The target is endoribonuclease L-PSP from Bacillota.

Target sequence: MSIRIISTVKAPGAVGPYSQAVKAGDFLFASGQLGINPATGKLPDGAAAQAEQSLKNVGAILQDAGVSYDDVVKTTVYLSNMNDFGAVNAVYASFFKKTLPARSCVEIGKLPMNGDVEVEVVAYCK

Starting antibody Fv, numbered sequentially along each chain: VH: QVQLVQSGAEVKKPGASVKVSCKASGYSVINTLTHWVRQAPGQGLEWMGYINMGTGETKYNEKFKGKATMTSDTSASTAYMELSSLRSDDTAVYYCARQNIYTTKMDYWGQGTTVTVSS VL: DIVMTQSPSTLSASVGDRVTITCKASQSIRFLLAWYQQKPGKAPKLLISDASKLHSGVPSRFSGSGSGTEFTLTISSLQPDDFATYFCQQSFSYPLTFGQGTKLEIK

Predicted complex (target, then binder):
């Protein structure tokens, strides 16, 4: 059994007791990604913009692990407001075209930094 | 069969209030938003806000906070918008439009309600 | 607020013409843009969502393109029914905002 910690400067750094991602066997478990812009350190306005940046941050973690969006098998989308689902889903769809991951989408009480969106993924690393 | 039917035209004096209704039929309102959009005479379209028809949750364009109050009656499939402290520049056609929360589309619109504010 | 700017404000054309209307956003909205048609005294009617997705029942002579900050609505062969005002609308950020409109008139 192998467990490896993934860390990249191309995604927002961990600000607490967690890893950006952990590879365990053939699977990569990425931490939930807020839509923090790595260049500004801030959340953009609106759920669609935050979804875009969240998924870009996911992409940076996937790239560092040597995989792509097409290797993602599970996503979990956390929304501060389910009324934003349509816009978030439209952005989400632009990142997952070939392989459609299994997905959960839930409304939650509050995200860090009063974020609108957080995306968590699991990828298969053959 | 999707249809949004709005209440009739209103003529009001400055300082009064008006409540416009928007009744939905041909679909379940539970997972839908009802948007309100105004159009002043000869002008473009301006988004005022929405109400979630299932939960009653609202979001307002900041410009209309304090002017507009959106409510709903889920069991009657009806959204309401009340405009308070009417002024002549509130004269406009007010539309309701539906959006399924799973899409981005305002795909069906009511026929509009003309509100005229004159002294 | 994201400002949506349409051009031209008014366009004169003849039946059979190819017509292009432009919408510019003050910041990127990716592809989260809709096009509406409005005839006098009528409610807006959705034509296109997500920049290029034709809404059900809309004739195929309508098409949309663009992403980021610049978008176009094209009518490939203008019909008598197409003389109306056209609006773009972004759904990327609240408040939702519309372009000021383009009035398409018969020449």

All structures and binding outcomes here are computed predictions, not experimental measurements.

## Variant 1: heavy-chain Leu33 and Ile101

Mutating heavy-chain Leu33 to Tyr and Ile101 to Leu makes predicted binding far weaker, so the starting design remains the parent. In that design, Leu33 (CDR-H1) rests against target Asn83, while Ile101 (CDR-H3) meets target Met82 and Asn83 and forms a backbone-to-backbone hydrogen bond with Gly86. The variant cannot be placed reliably on the target. A bulkier ring or shifted branching may spoil the fit around Asn83.

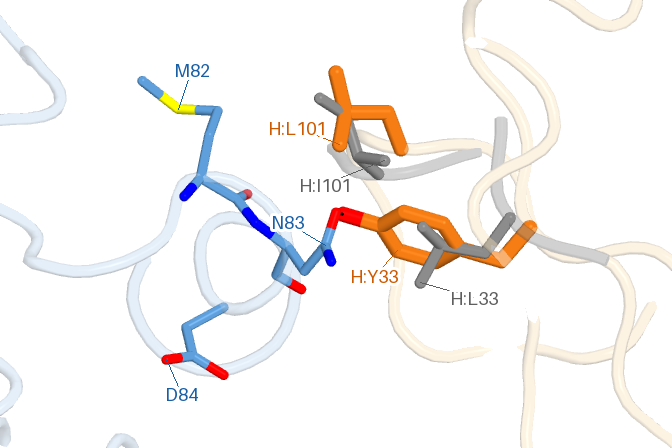
Heavy-chain Leu33 to Tyr and Ile101 to Leu beside target Met82, Asn83 and Asp84, with old side chains gray, new ones orange and target residues blue. Only one of the repeated predictions is pictured each time, with dashes for its possible hydrogen bonds; the discussion ignores those that don't recur across predictions.

## Variant 2: heavy-chain Tyr50, light-chain Leu32

With heavy-chain Tyr50 to Asn and light-chain Leu32 to Tyr, the variant greatly underperforms the parent in silico. Tyr50 (CDR-H2) originally lies against target Asn83, and Leu32 (CDR-L1) grazes a helical patch of target Ala48, Ala87, Ala90 and Val91. No dependable complex emerges, perhaps because asparagine cannot replace the ring's broad surface or because tyrosine crowds the nonpolar patch.

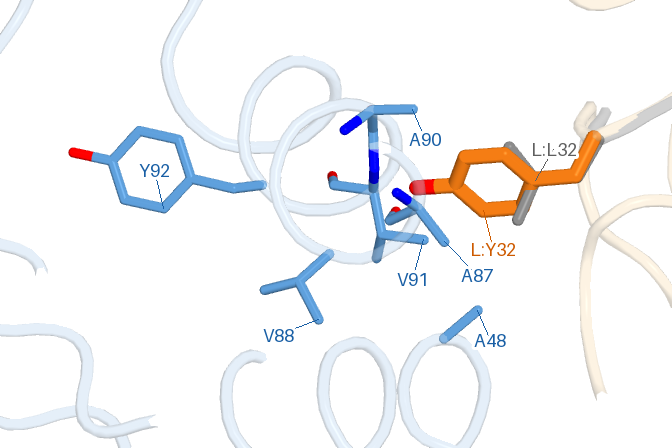
Light-chain Leu32 to Tyr, overlaid on the parent's pose near target Ala48, Ala87, Ala90 and Val91.

## Variant 3: heavy-chain Tyr50, light-chain Phe92

Heavy-chain Tyr50 to Gly with light-chain Phe92 to Arg is far inferior by the score. Glycine removes the ring beside target Asn83, and arginine puts a charge where Phe92 (CDR-L3) covers target Ala48 and Ala49. Either could undermine packing, although the variant's binding geometry is too uncertain to tell.

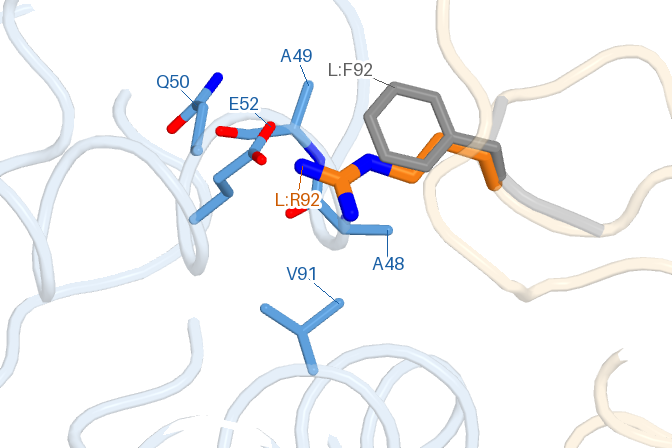
Light-chain Phe92 to Arg, overlaid on the parent's pose near target Ala48, Ala49 and Glu52.

## Variant 4: heavy-chain Tyr50 and Asn52

A variant carrying heavy-chain Tyr50 to Leu and Asn52 to Thr is predicted to bind much worse. Both parental CDR-H2 residues press against target Asn83, and Asn52 also hydrogen-bonds to it. The replacements yield no trustworthy pose; their shorter reach may leave that target amide poorly supported.

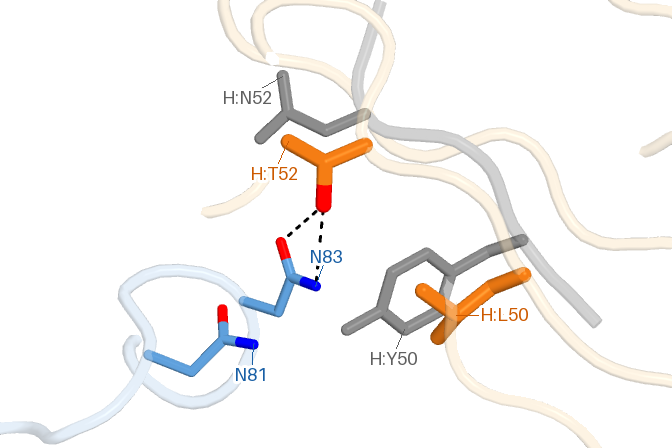
Heavy-chain Tyr50 to Leu and Asn52 to Thr, with target Asn81 and Asn83.

## Variant 5: heavy-chain Ile101, light-chain Phe31

Predicted binding is far weaker after heavy-chain Ile101 to Trp and light-chain Phe31 to Trp. In the parent, Ile101 fits against target Met82 and Asn83, and Phe31 (CDR-L1) against target Ala90 and Ser94. The new contacts cannot be assigned with confidence, but an indole may be too large for one or both sites.

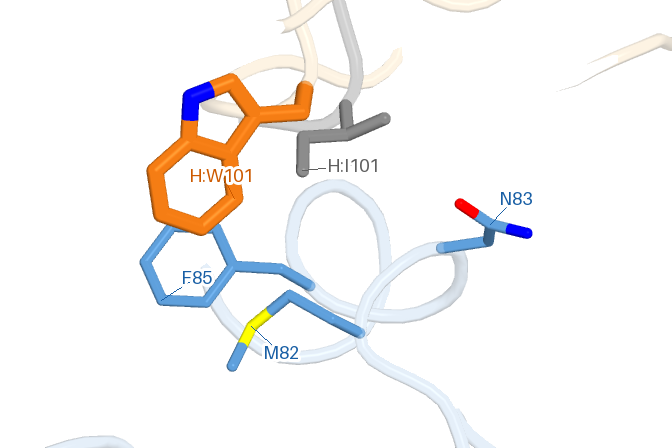
Heavy-chain Ile101 to Trp, with target Met82, Asn83 and Phe85.

## Variant 6: heavy-chain Tyr50 and Thr103

Heavy-chain Tyr50 to Met with Thr103 to Ile underperforms in silico, again leaving the parent unchanged. Met50 only brushes target Asn83, and heavy-chain Glu57 loses its hydrogen bond to that residue. In CDR-H3, Thr103 skims target Gly86 and Ala87, whereas Ile103 skims only Gly86, against which heavy-chain Thr104 now packs. A flexible methionine may organize the Asn83 site less well than a flat ring.

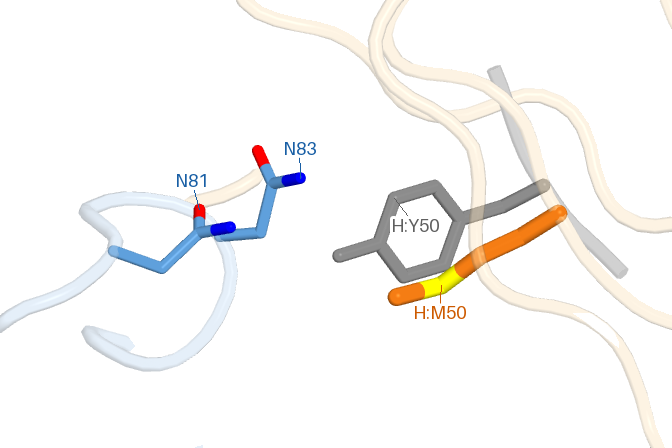
Heavy-chain Tyr50 to Met, with target Asn81 and Asn83.

## Variant 7: heavy-chain Ser28, light-chain Ser93

Combining heavy-chain Ser28 to Asn with light-chain Ser93 to Thr gives stronger predicted binding, and this variant becomes the parent. Position 28 (CDR-H1) makes no persistent target contact before or after. Thr93 (CDR-L3) keeps serine's glancing contact with target Asp45 and adds one with Gly46. These small differences do not clearly explain the gain.

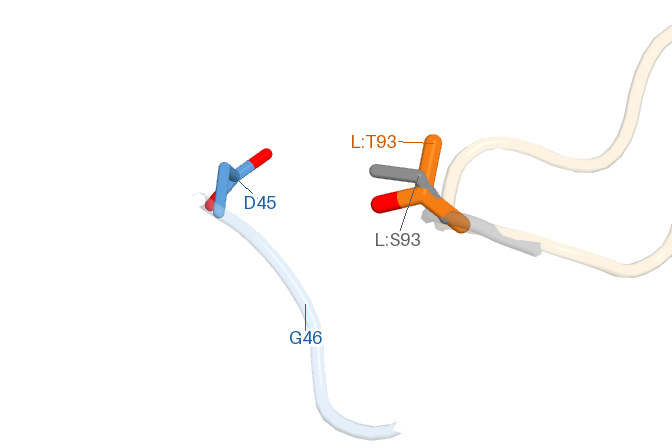
Light-chain Ser93 to Thr, with target Asp45 and Gly46.

## Variant 8: light-chain Arg30 and Leu32

Light-chain Arg30 to Lys with Leu32 to Tyr is far inferior to the new parent by the score and is set aside. Arg30 (CDR-L1) forms a salt bridge with target Glu52 and a hydrogen bond with Ser94, whereas the variant has no reliable pose. Lysine preserves the charge, and Tyr32 also appears in variant 2, so suspicion falls on crowding of the target's alanine-rich patch. Neither variant isolates that effect.

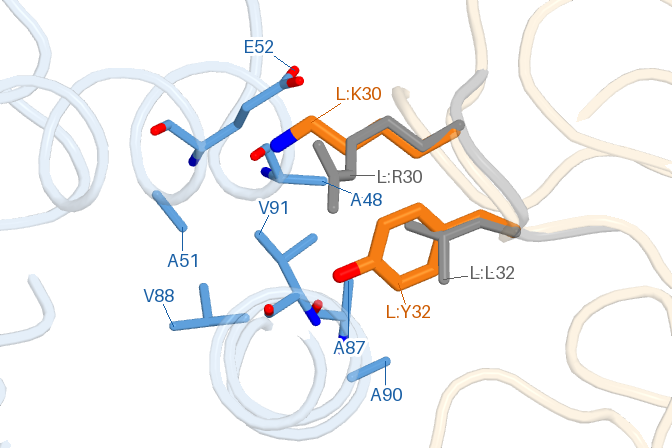
Light-chain Arg30 to Lys and Leu32 to Tyr, overlaid on the parent's pose near target Ala48, Glu52, Ala87 and Val91.

## Variant 9: light-chain Ser91 and Thr93

Light-chain Ser91 to Thr with Thr93 to Arg outperforms the parent in silico, and both mutations are carried forward. Position 91 (CDR-L3) stays in marginal contact with target Ala87. Arg93, however, turns a faint touch into packing and a salt bridge with target Asp45. Pairing a long, positive side chain with this acidic loop residue is the likelier source of the gain.

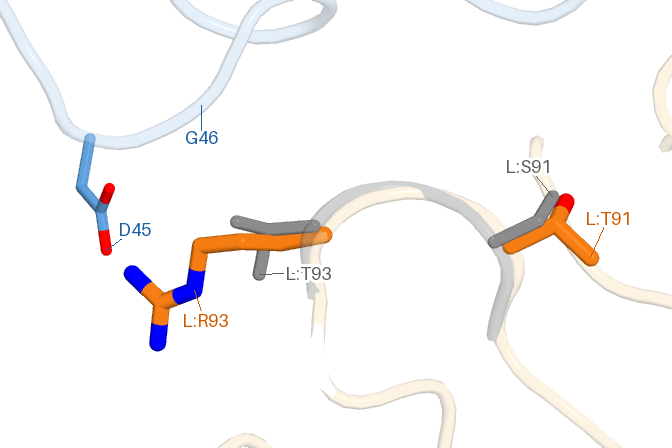
Light-chain Ser91 to Thr and Thr93 to Arg, with target Asp45 and Gly46.

## Variant 10: heavy-chain Tyr102, light-chain Arg30

The variant with heavy-chain Tyr102 to Trp and light-chain Arg30 to Leu is predicted to bind better and takes over as parent. Where Tyr102 (CDR-H3) meets target Phe85, the larger indole covers Met82 as well. Leu30 still lies against target Glu52 but gives up the salt bridge and the hydrogen bond to Ser94. Heavy-chain Thr104 also settles onto target Ala87. The added packing plausibly outweighs the lost polar bonds.

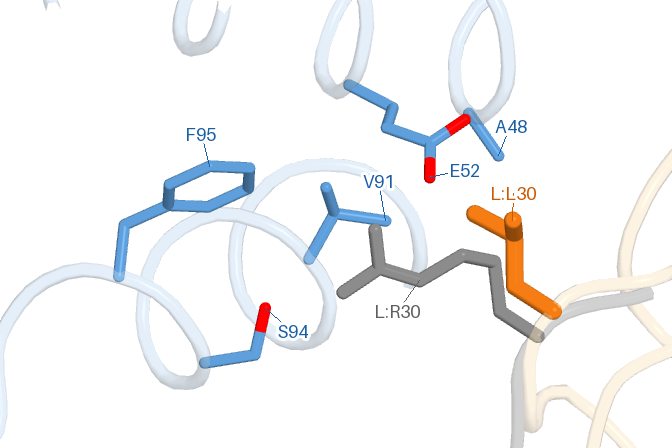
Light-chain Arg30 to Leu, with target Glu52, Val91, Ser94 and Phe95.

## Variant 11: heavy-chain Leu33 and Trp102

Heavy-chain Leu33 to Phe with Trp102 to Tyr makes predicted binding much weaker, and neither mutation is kept. Phe33 contacts target Asn83 as leucine does. Tyr102 retains target Phe85 but loses Met82, and heavy-chain Thr104 no longer packs against target Ala87. This supports a role for the indole, though extra bulk at position 33 may contribute to the drop.

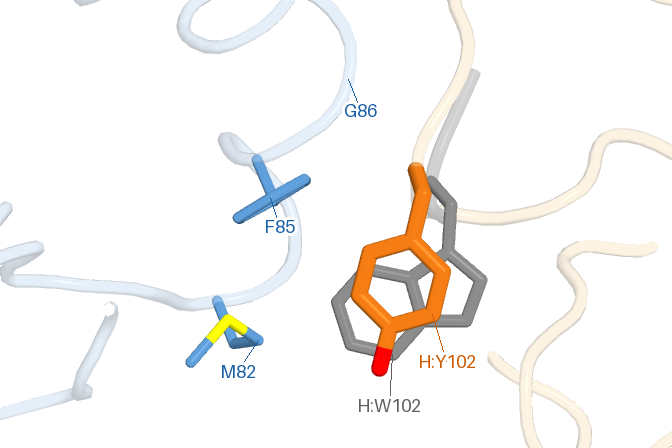
Heavy-chain Trp102 to Tyr, with target Met82, Phe85 and Gly86.

## Variant 12: heavy-chain Glu57, light-chain Phe92

Heavy-chain Glu57 to Val with light-chain Phe92 to Met is inferior by the score, so the parent stands. Glu57 (CDR-H2) hydrogen-bonds to target Asn81 and Asn83, while valine merely grazes Asn83. Heavy-chain Tyr50 also loses a hydrogen bond to Asn83, although heavy-chain Asn52 gains packing there. Met92 still covers target Ala48 and Ala49, making the thinner polar network the more apparent cause.

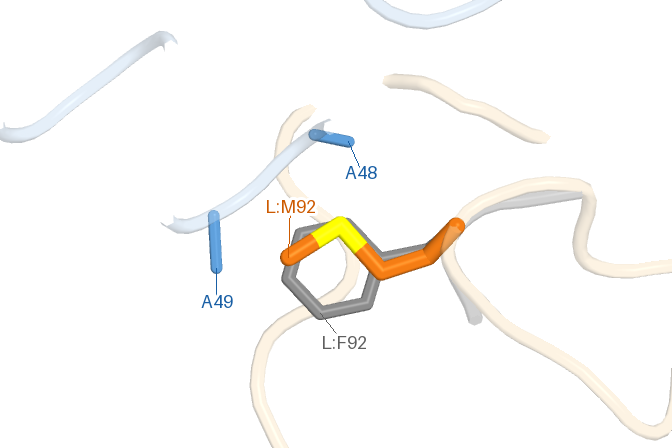
Light-chain Phe92 to Met, with target Ala48 and Ala49.

## Variant 13: light-chain Thr91 and Phe92

With light-chain Thr91 to Tyr and Phe92 to Met, the variant underperforms in silico and is dropped. Tyr91, like threonine, scarcely reaches target Ala87, and heavy-chain Thr104 loses its packing there. Met92 again preserves contact with target Ala48 and Ala49. Since both variants containing it fare worse, a ring may suit those alanines better, but the accompanying mutations cloud the comparison.

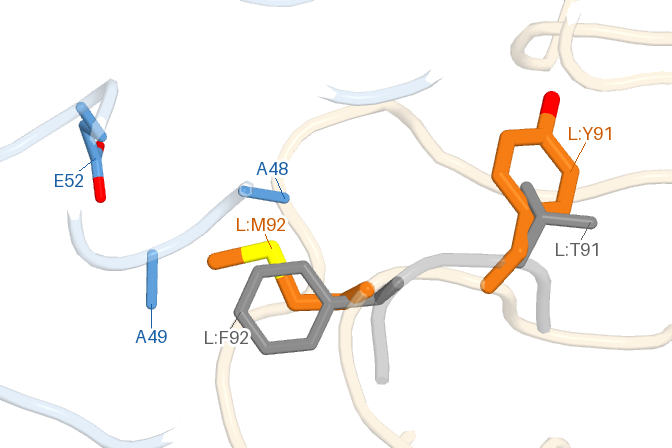
Light-chain Thr91 to Tyr and Phe92 to Met, with target Ala48, Ala49 and Glu52.

## Variant 14: light-chain Phe31 and Asp50

Light-chain Phe31 to His with Asp50 to Glu leaves predicted binding essentially unchanged, and the parent is retained. His31 trades packing against target Ala90 and Ser94 for a hydrogen bond to the Ala90 backbone. The longer Glu50 (CDR-L2) rests on Ala90, which aspartate only brushes. Heavy-chain Ile101 gains packing with target Met82 and Asn83, and light-chain Leu30 with target Val91. Gains and losses appear to balance.

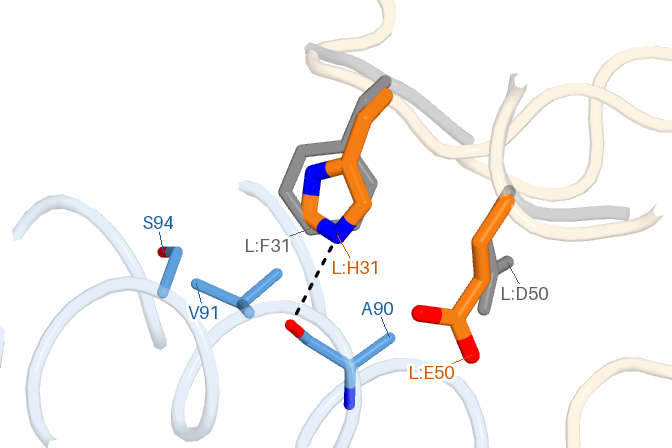
Light-chain Phe31 to His and Asp50 to Glu, with target Ala90, Val91 and Ser94.

## What the predictions favor

Variant 10 is the best overall and is predicted to bind far better than the starting design. It carries heavy-chain Ser28 to Asn and Tyr102 to Trp, with light-chain Arg30 to Leu, Ser91 to Thr and Ser93 to Arg.

Its sequence: VH: QVQLVQSGAEVKKPGASVKVSCKASGYNVINTLTHWVRQAPGQGLEWMGYINMGTGETKYNEKFKGKATMTSDTSASTAYMELSSLRSDDTAVYYCARQNIWTTKMDYWGQGTTVTVSS VL: DIVMTQSPSTLSASVGDRVTITCKASQSILFLLAWYQQKPGKAPKLLISDASKLHSGVPSRFSGSGSGTEFTLTISSLQPDDFATYFCQQTFRYPLTFGQGTKLEIK

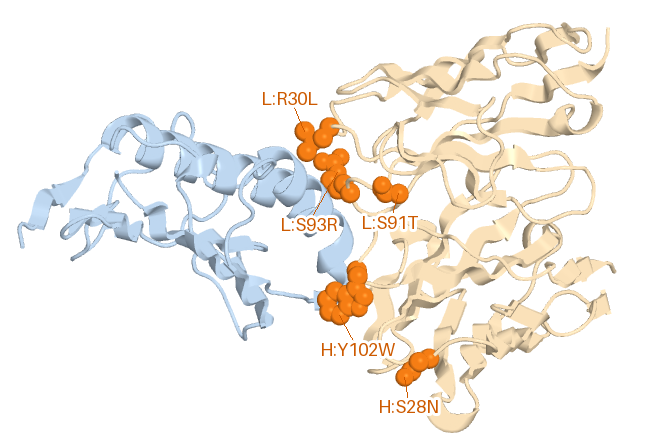
The final complex, with the target pale blue, the antibody pale orange and side chains that differ from the start as orange spheres.

The predictions favor a closely fitted site around target Asn83, with packing from heavy-chain Leu33 and Tyr50 and hydrogen bonds from heavy-chain Tyr50, Asn52 and Glu57. Nearby, heavy-chain Trp102 spreads a large aromatic surface over target Met82 and Phe85, heavy-chain Ile101 bonds through its backbone to target Gly86, and heavy-chain Thr104 rests on target Ala87.

On the light chain, they favor Phe92 over target Ala48 and Ala49, and a long positive side chain at position 93 facing target Asp45. Position 30 need not be charged, and position 31 accepts phenylalanine or, alongside light-chain Glu50, histidine.

Because every mutation comes paired with another, the cautions are inferences. The predictions argue against replacing heavy-chain Tyr50, stripping hydrogen-bond partners from target Asn83, or introducing aromatic bulk at heavy-chain positions 33 and 101 or light-chain positions 32 and 91.